Researcher: The target is Syntaxin 1B/2/3 from Vigna unguiculata, possibly a single domain of it: MDKFFEDVEDVKEDMRSVEMLYRKLQEANEESKTAKAMKEIRARMDKDVELVLKHVKVVKGKLEVLERSNVANRSLPGCGPGSPADRTRTSVVSGLGKKLKDMMAIA

The starting design is a 76-residue minibinder: NKPVTKEDIKAAMQKIIDWLSSDDSDEKPLEEAFSELRRNIFEAIANPSTPESIETARFANKALDALIRFARLTSQ

This is the structural model for those sequences.
Amino acid sequence: MDKFFEDVEDVKEDMRSVEMLYRKLQEANEESKTAKAMKEIRARMDKDVELVLKHVKVVKGKLEVLERSNVANRSLPGCGPGSPADRTRTSVVSGLGKKLKDMMAIA
Amino acid sequence: NKPVTKEDIKAAMQKIIDWLSSDDSDEKPLEEAFSELRRNIFEAIANPSTPESIETARFANKALDALIRFARLTSQ
């Protein structure tokens, strides 16, 4: 009878050791997956940020072209400073600039 | 060695907004601001473990979403 209970306790100890080893392996596996996921997230983020950088440069260049066009148009008959056409073009460019700033400012 | 804060991310975004509003065509300040923003967002997202760092990570995700939305609108 005492031998039987000793053997049961030995089995219980073995089962606990297996369970602890399984938990340690599961934790190590989850840590490995997390590091890999962060590498992939970083790669995607780098690509998206680089794309945004390129677009910000393009948009500013286009706004500068529109601003120069507005200045040049003020030399046309009926388009001088403060004319209806001039006020319309100026308002459109100003509105675009504000919209772009608002899109970036949420952060 | 210091943790990234929401103020760090906001400051980098503000530099980009300021560049967009400026008459300066020098792209180096813009590129530096984007590099700073990229680093700050990644560090904030990498390993949030406290209530403060979790909130900073949420703010970093909002900044990333704003950048992505901006890119999609300007590419159409």

Where do they meet?

Modeller: Mainly along a helical target face with hydrophobic M45, V49, V52, L53 and V56, charged D46, E50, K57 and K60, and neighbouring L100, M103 and M104. All structures and binding effects here are computed, not measured. Each candidate alters the parent, the best binder so far.

Researcher: Is E to R at position 31 predicted to improve on the parent?

Modeller: No, it is a step backward. Binder E31, in helix 2, touches target L53 and forms a salt bridge with K57. Arginine yields no reliable pose, plausibly because repulsion replaces attraction.

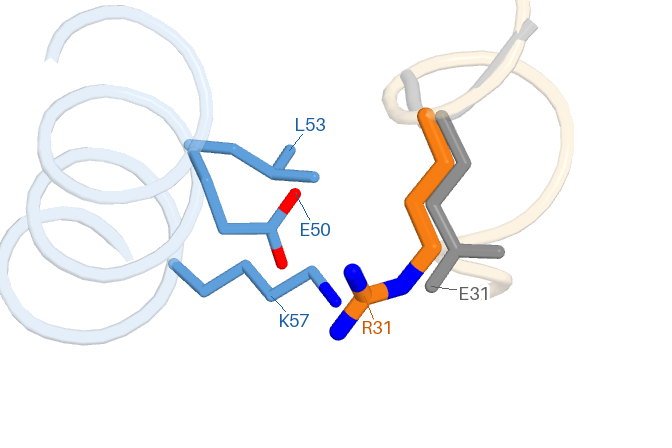
E to R at position 31 near target E50, L53 and K57, with the old side chain gray, the new orange and target residues blue. Throughout, dashed lines are the polar contacts of just the one model drawn; some don't hold up in repeat predictions, and the text doesn't count them.

Researcher: Do D to N at position 24 and F to W at position 34 together improve predicted binding?

Modeller: No, they set it back. Binder loop residue D24 makes a backbone hydrogen bond to target K60, while F34 in helix 2 lies against target V49, V52, L53 and V56. The docking becomes uncertain, and either substitution could be responsible.

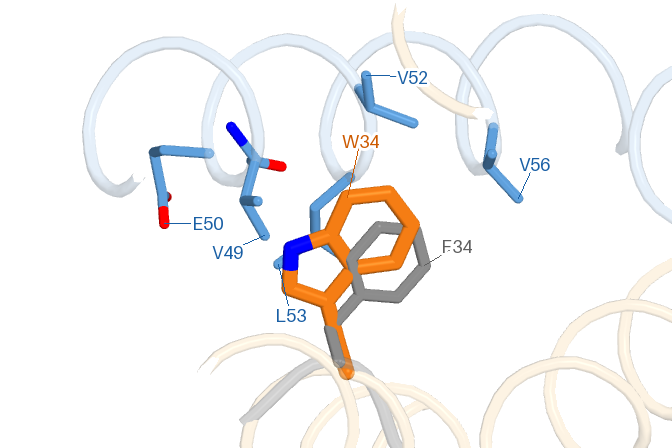
F to W at position 34, with target V49, V52, L53 and V56.

Researcher: How does A to N at position 66 change binding?

Modeller: Predicted binding stays about level. In binder helix 3, alanine grazes target M103 and I106, and asparagine only I106. Some contacts shift elsewhere, but this position seems peripheral. The parent stays.

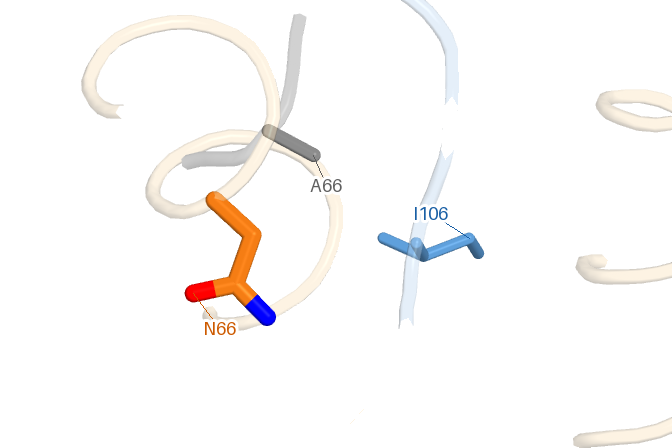
A to N at position 66, with target I106.

Researcher: Does L to Y at position 30 weaken the interaction?

Modeller: Yes, it is predicted to. Binder L30, in helix 2, nestles against target L53, V56 and K57. Tyrosine gives no dependable pose, perhaps being too bulky there.

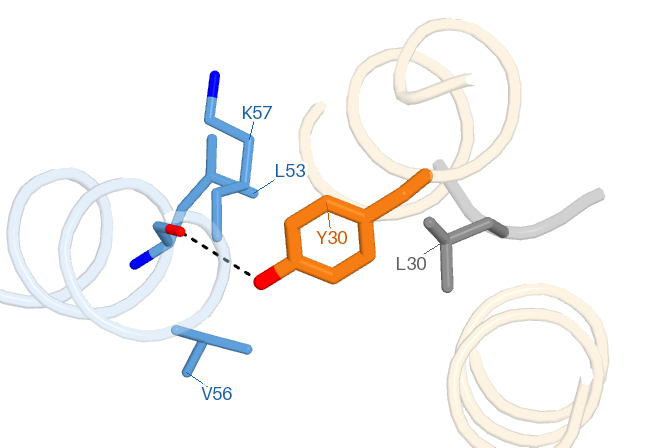
L to Y at position 30, with target L53, V56 and K57.

Researcher: Do F to R at position 42 and S to T at position 49 leave affinity intact?

Modeller: Predicted affinity actually increases. In helix 2, binder R42 keeps phenylalanine's contact with target M45 and adds a salt bridge to D46. Position 49, in a loop, has no consistent contact either way. The bridge is a plausible cause, but the pose also shifts and neither substitution is isolated. Both carry forward.

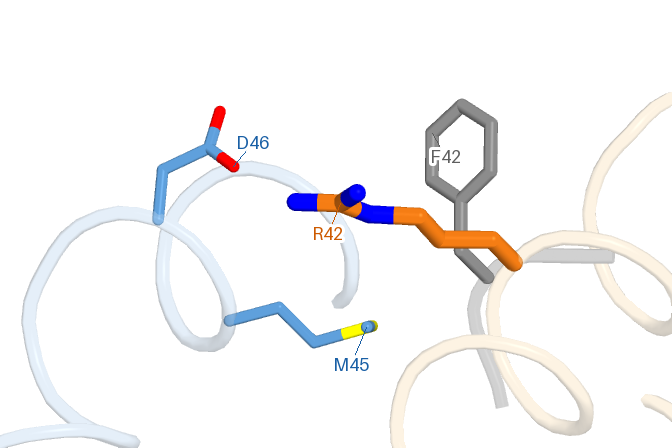
F to R at position 42, with target M45 and D46.

Researcher: What happens with R to L at position 42?

Modeller: Predicted binding deteriorates sharply, and the pose becomes uncertain. Leucine cannot pair with target D46 and may cover M45 less well than arginine or the original phenylalanine.

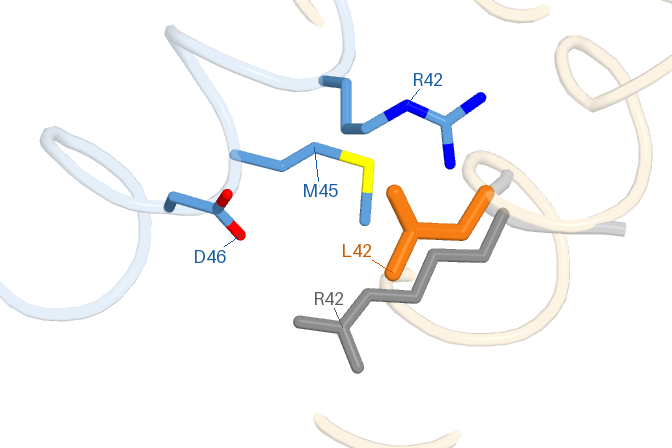
R to L at position 42, with target R42, M45 and D46.

Researcher: Is A to D at position 63 predicted to beat the parent?

Modeller: No, it is a large step backward, with no trustworthy pose. Binder A63, in helix 3, has no stable target contact to lose. A charge near hydrophobic target I106 may be costly.

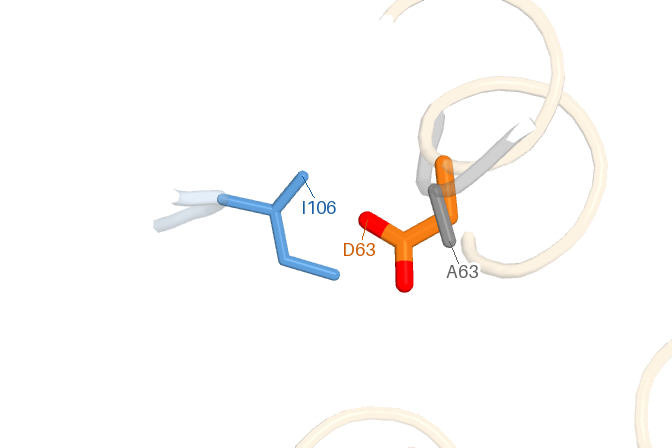
A to D at position 63, with target I106.

Researcher: Is M to D at position 13 an improvement?

Modeller: No, it is predicted to be far worse. Binder M13, in helix 1, rests on target M104. Aspartate leaves the docking unresolved, probably because a short, charged side chain cannot replace that hydrophobic contact.

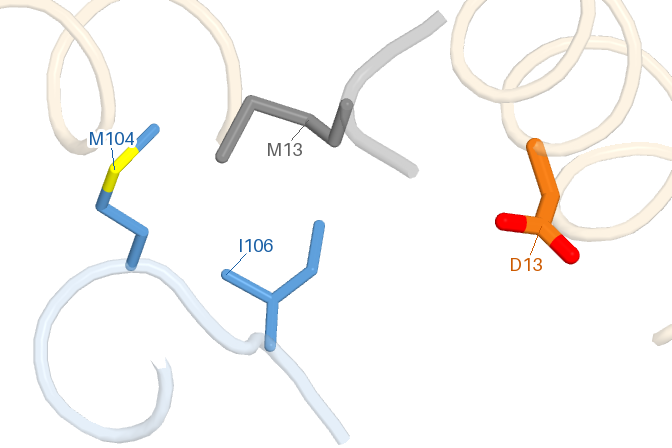
M to D at position 13, with target M104 and I106.

Researcher: What does F to Y at position 70 do?

Modeller: It erodes predicted binding. Binder F70, in helix 3, sits against target L100 and M103. Tyrosine has no convincing pose, so its hydroxyl may suit these greasy surroundings poorly.

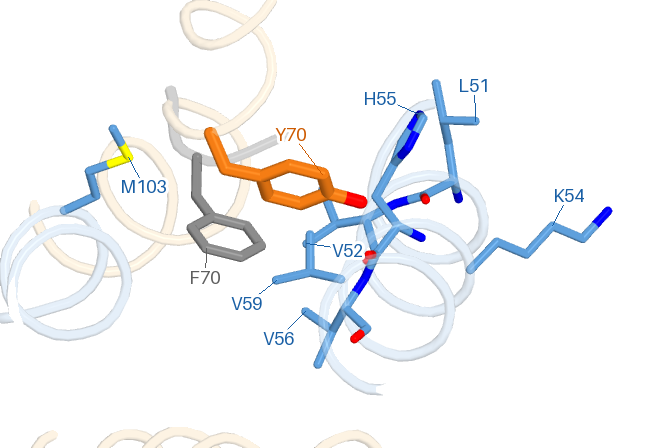
F to Y at position 70, with target H55, V56, V59 and M103.

Researcher: Does A to P at position 63 weaken the interaction?

Modeller: No, the modelled interaction tightens. Proline reaches target I106, which alanine does not steadily touch, and binder M13 gains contact with I106 too. Proline often disrupts helices, but its nonpolar ring apparently suits this spot. This becomes the parent.

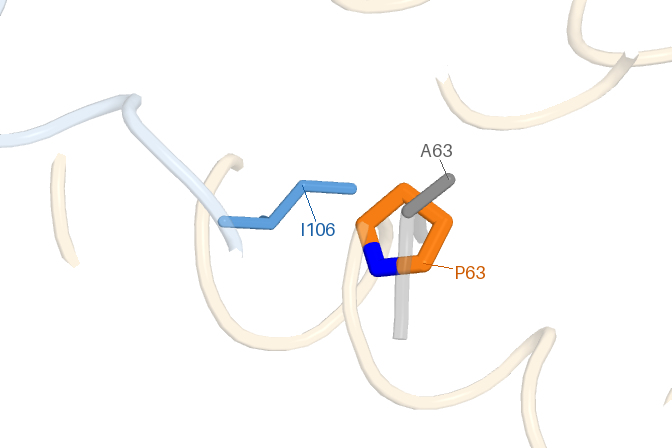
A to P at position 63, with target I106.

Researcher: Does F to W at position 70 preserve affinity?

Modeller: No, predicted affinity drops steeply. In this parent, binder F70 touches target H55, V56, V59, L100, M103 and M104. Tryptophan loses H55 and M104 and reaches V18, while binder S22 loses a hydrogen bond to target K60. The larger ring seems to unsettle this arrangement.

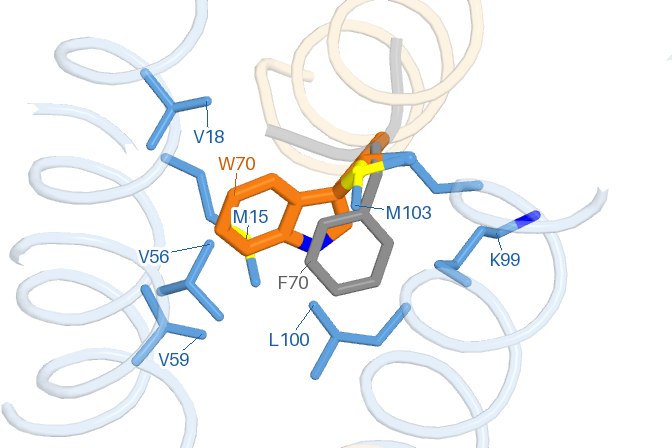
F to W at position 70, with target V18, V56, V59, L100 and M103.

Researcher: What happens with F to H at position 34 plus I to L at position 54?

Modeller: Binding probably deteriorates. Binder H34 hydrogen-bonds to the backbone of target V49 but loses phenylalanine's contact with V52. In helix 3, binder L54 only brushes target T34, which isoleucine sits against. Either loss of packing could matter.

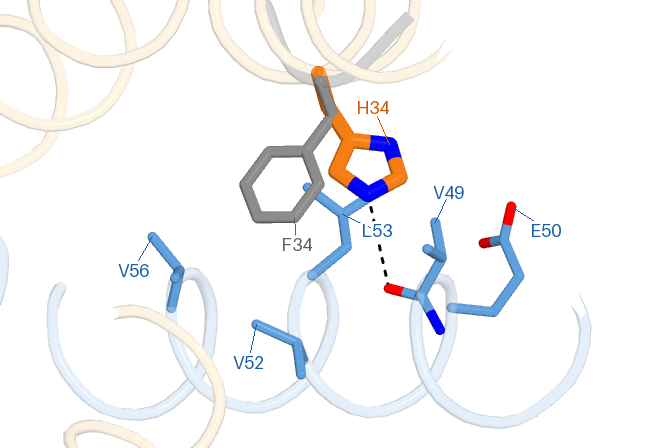
F to H at position 34, with target V49, V52 and L53.

Researcher: Is A to R at position 71 predicted to improve on the parent?

Modeller: Yes, it is an improvement. Binder A71, in helix 3, scarcely reaches target V52 and H55. Arginine lies against both and L51. No salt bridge appears, so its length probably matters more than its charge. It carries forward.

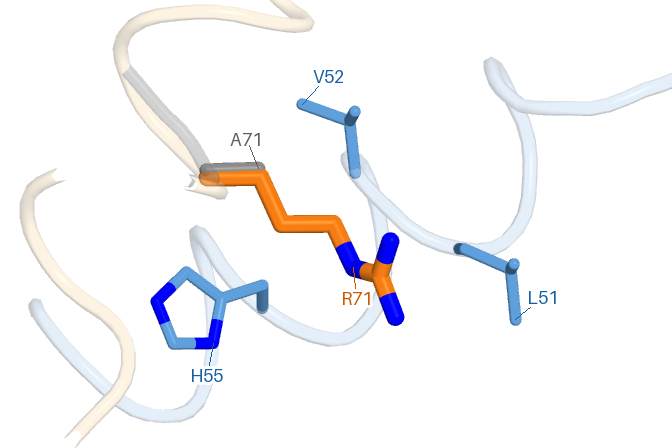
A to R at position 71, with target L51, V52 and H55.

Researcher: Are F to W at position 70 and L to N at position 73 together an improvement?

Modeller: No, predicted binding is on par. Here tryptophan keeps phenylalanine's partners and hydrogen-bonds to the backbone of target L100. Binder N73, in helix 3, touches target M103 as leucine does. Binder R69 loses its hydrogen bond to M103, so gains and losses may cancel. The parent stays.

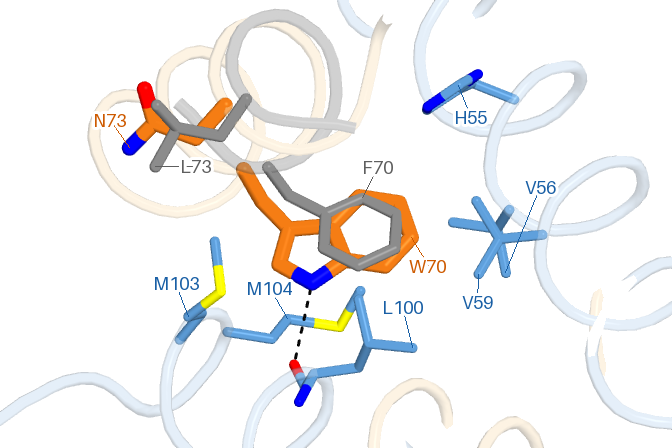
F to W at position 70 and L to N at position 73, with target H55, L100, M103 and M104.

Researcher: How does R to L at position 42 affect this parent?

Modeller: It severely erodes predicted binding, again without a reliable pose. Binder R42 now lies near the target's own R42, but its contacts with target M45 and D46 apparently outweigh that repulsion.

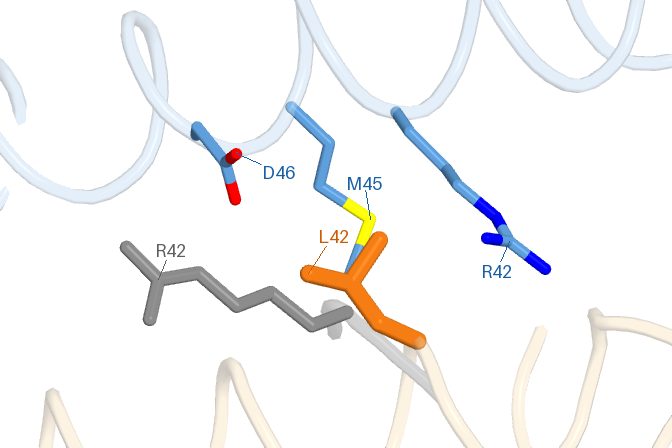
R to L at position 42, with target R42, M45 and D46.

Researcher: Does R to M at position 42 weaken the interaction?

Modeller: Yes, greatly, in the prediction, and the pose is uncertain. Methionine is long and flexible but cannot bridge to target D46, suggesting that reach alone does not replace arginine.

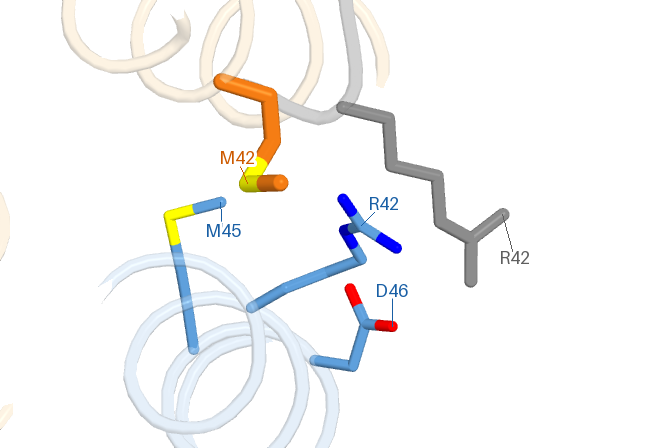
R to M at position 42, with target R42, M45 and D46.

Researcher: Do L to Y at position 20 and F to E at position 70 leave affinity intact?

Modeller: No, predicted affinity falls sharply, with no credible pose. Binder L20, in helix 1, leans on target K60. Tyrosine may crowd it, and glutamate puts charge into the hydrophobic pocket around binder position 70. Their effects cannot be separated.

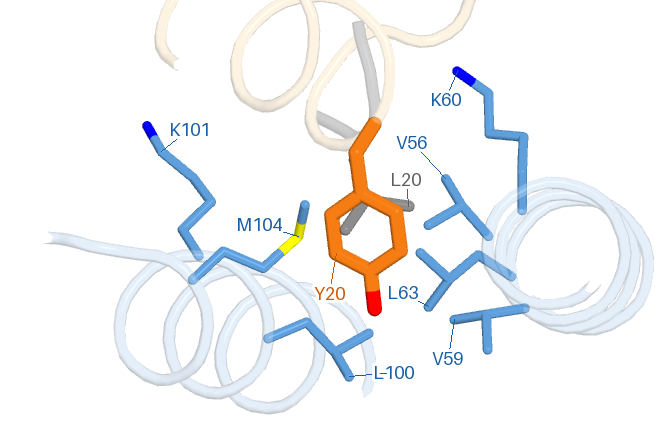
L to Y at position 20, with target V56, K60 and L100.

Researcher: What happens with F to W at position 70 alone in this parent?

Modeller: Binding probably stays level, so the parent is kept. Tryptophan retains phenylalanine's contacts and bonds to the backbone of target L100, while other contacts reshuffle. The parent in which it fares badly differs only in lacking binder R71, so that neighbour may help accommodate it.

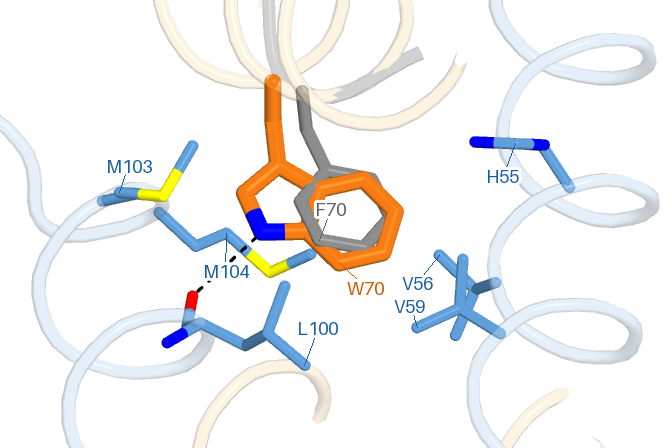
F to W at position 70, with target H55, V56, V59, L100, M103 and M104.

Researcher: Is L to Y at position 64 with F to W at position 70 predicted to beat the parent?

Modeller: No, it is a large step backward. Binder L64, in helix 3, touches target R44 and M45. Tyrosine keeps M45 and hydrogen-bonds to D48 but loses R44, and binder W70 lacks contact with target M103. Since tryptophan alone is neutral here, tyrosine or the combination is the likely cause.

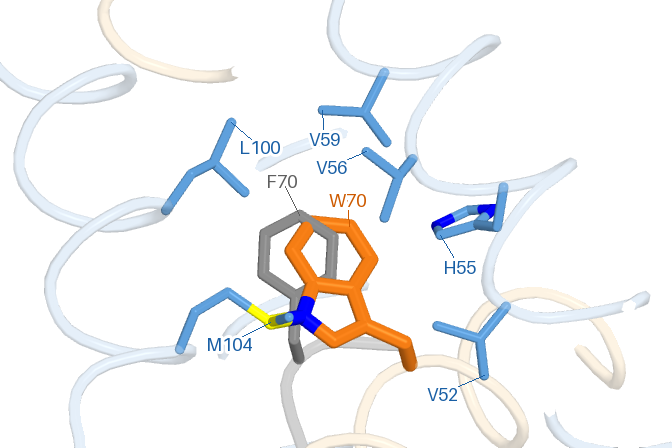
F to W at position 70, with target H55, V56, V59, L100 and M104.

Researcher: Which design is best overall?

Modeller: The one carrying R42, T49, P63 and R71, predicted to bind far better than the start: NKPVTKEDIKAAMQKIIDWLSSDDSDEKPLEEAFSELRRNIREAIANPTTPESIETARFANKPLDALIRFRRLTSQ

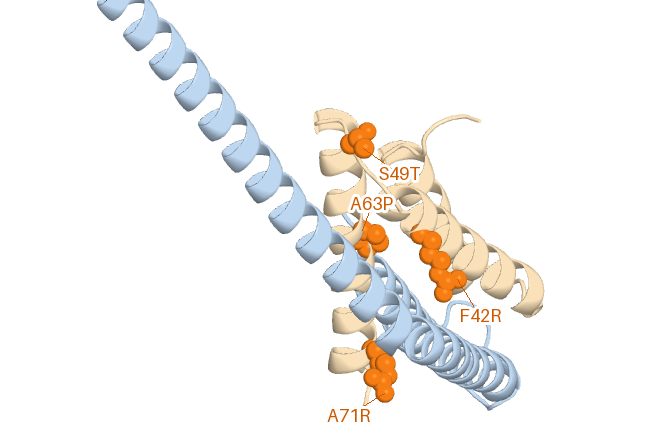
The final complex, with the target pale blue, the binder pale orange and side chains that differ from the start as orange spheres.

Researcher: What does this target want from a binder?

Modeller: The predictions favor hydrophobic packing supported by matched charges. Binder M13 covers target M104 and I106, L30 and F34 cover the stretch from target V49 to V56, and F70 fills the pocket between target V56 and M103. Binder E31 supplies an acid for target K57, and binder R42 a long basic side chain for target M45 and D46. Binder P63 adds a compact nonpolar contact with target I106, and R71 reaches across target L51, V52 and H55.

They disfavor aspartate at binder positions 13 and 63, arginine at 31, leucine or methionine at 42, and tyrosine at 30 or 70. Tryptophan at 70 is neutral at best, and a new hydrogen bond brings no assured gain, particularly where packing is lost.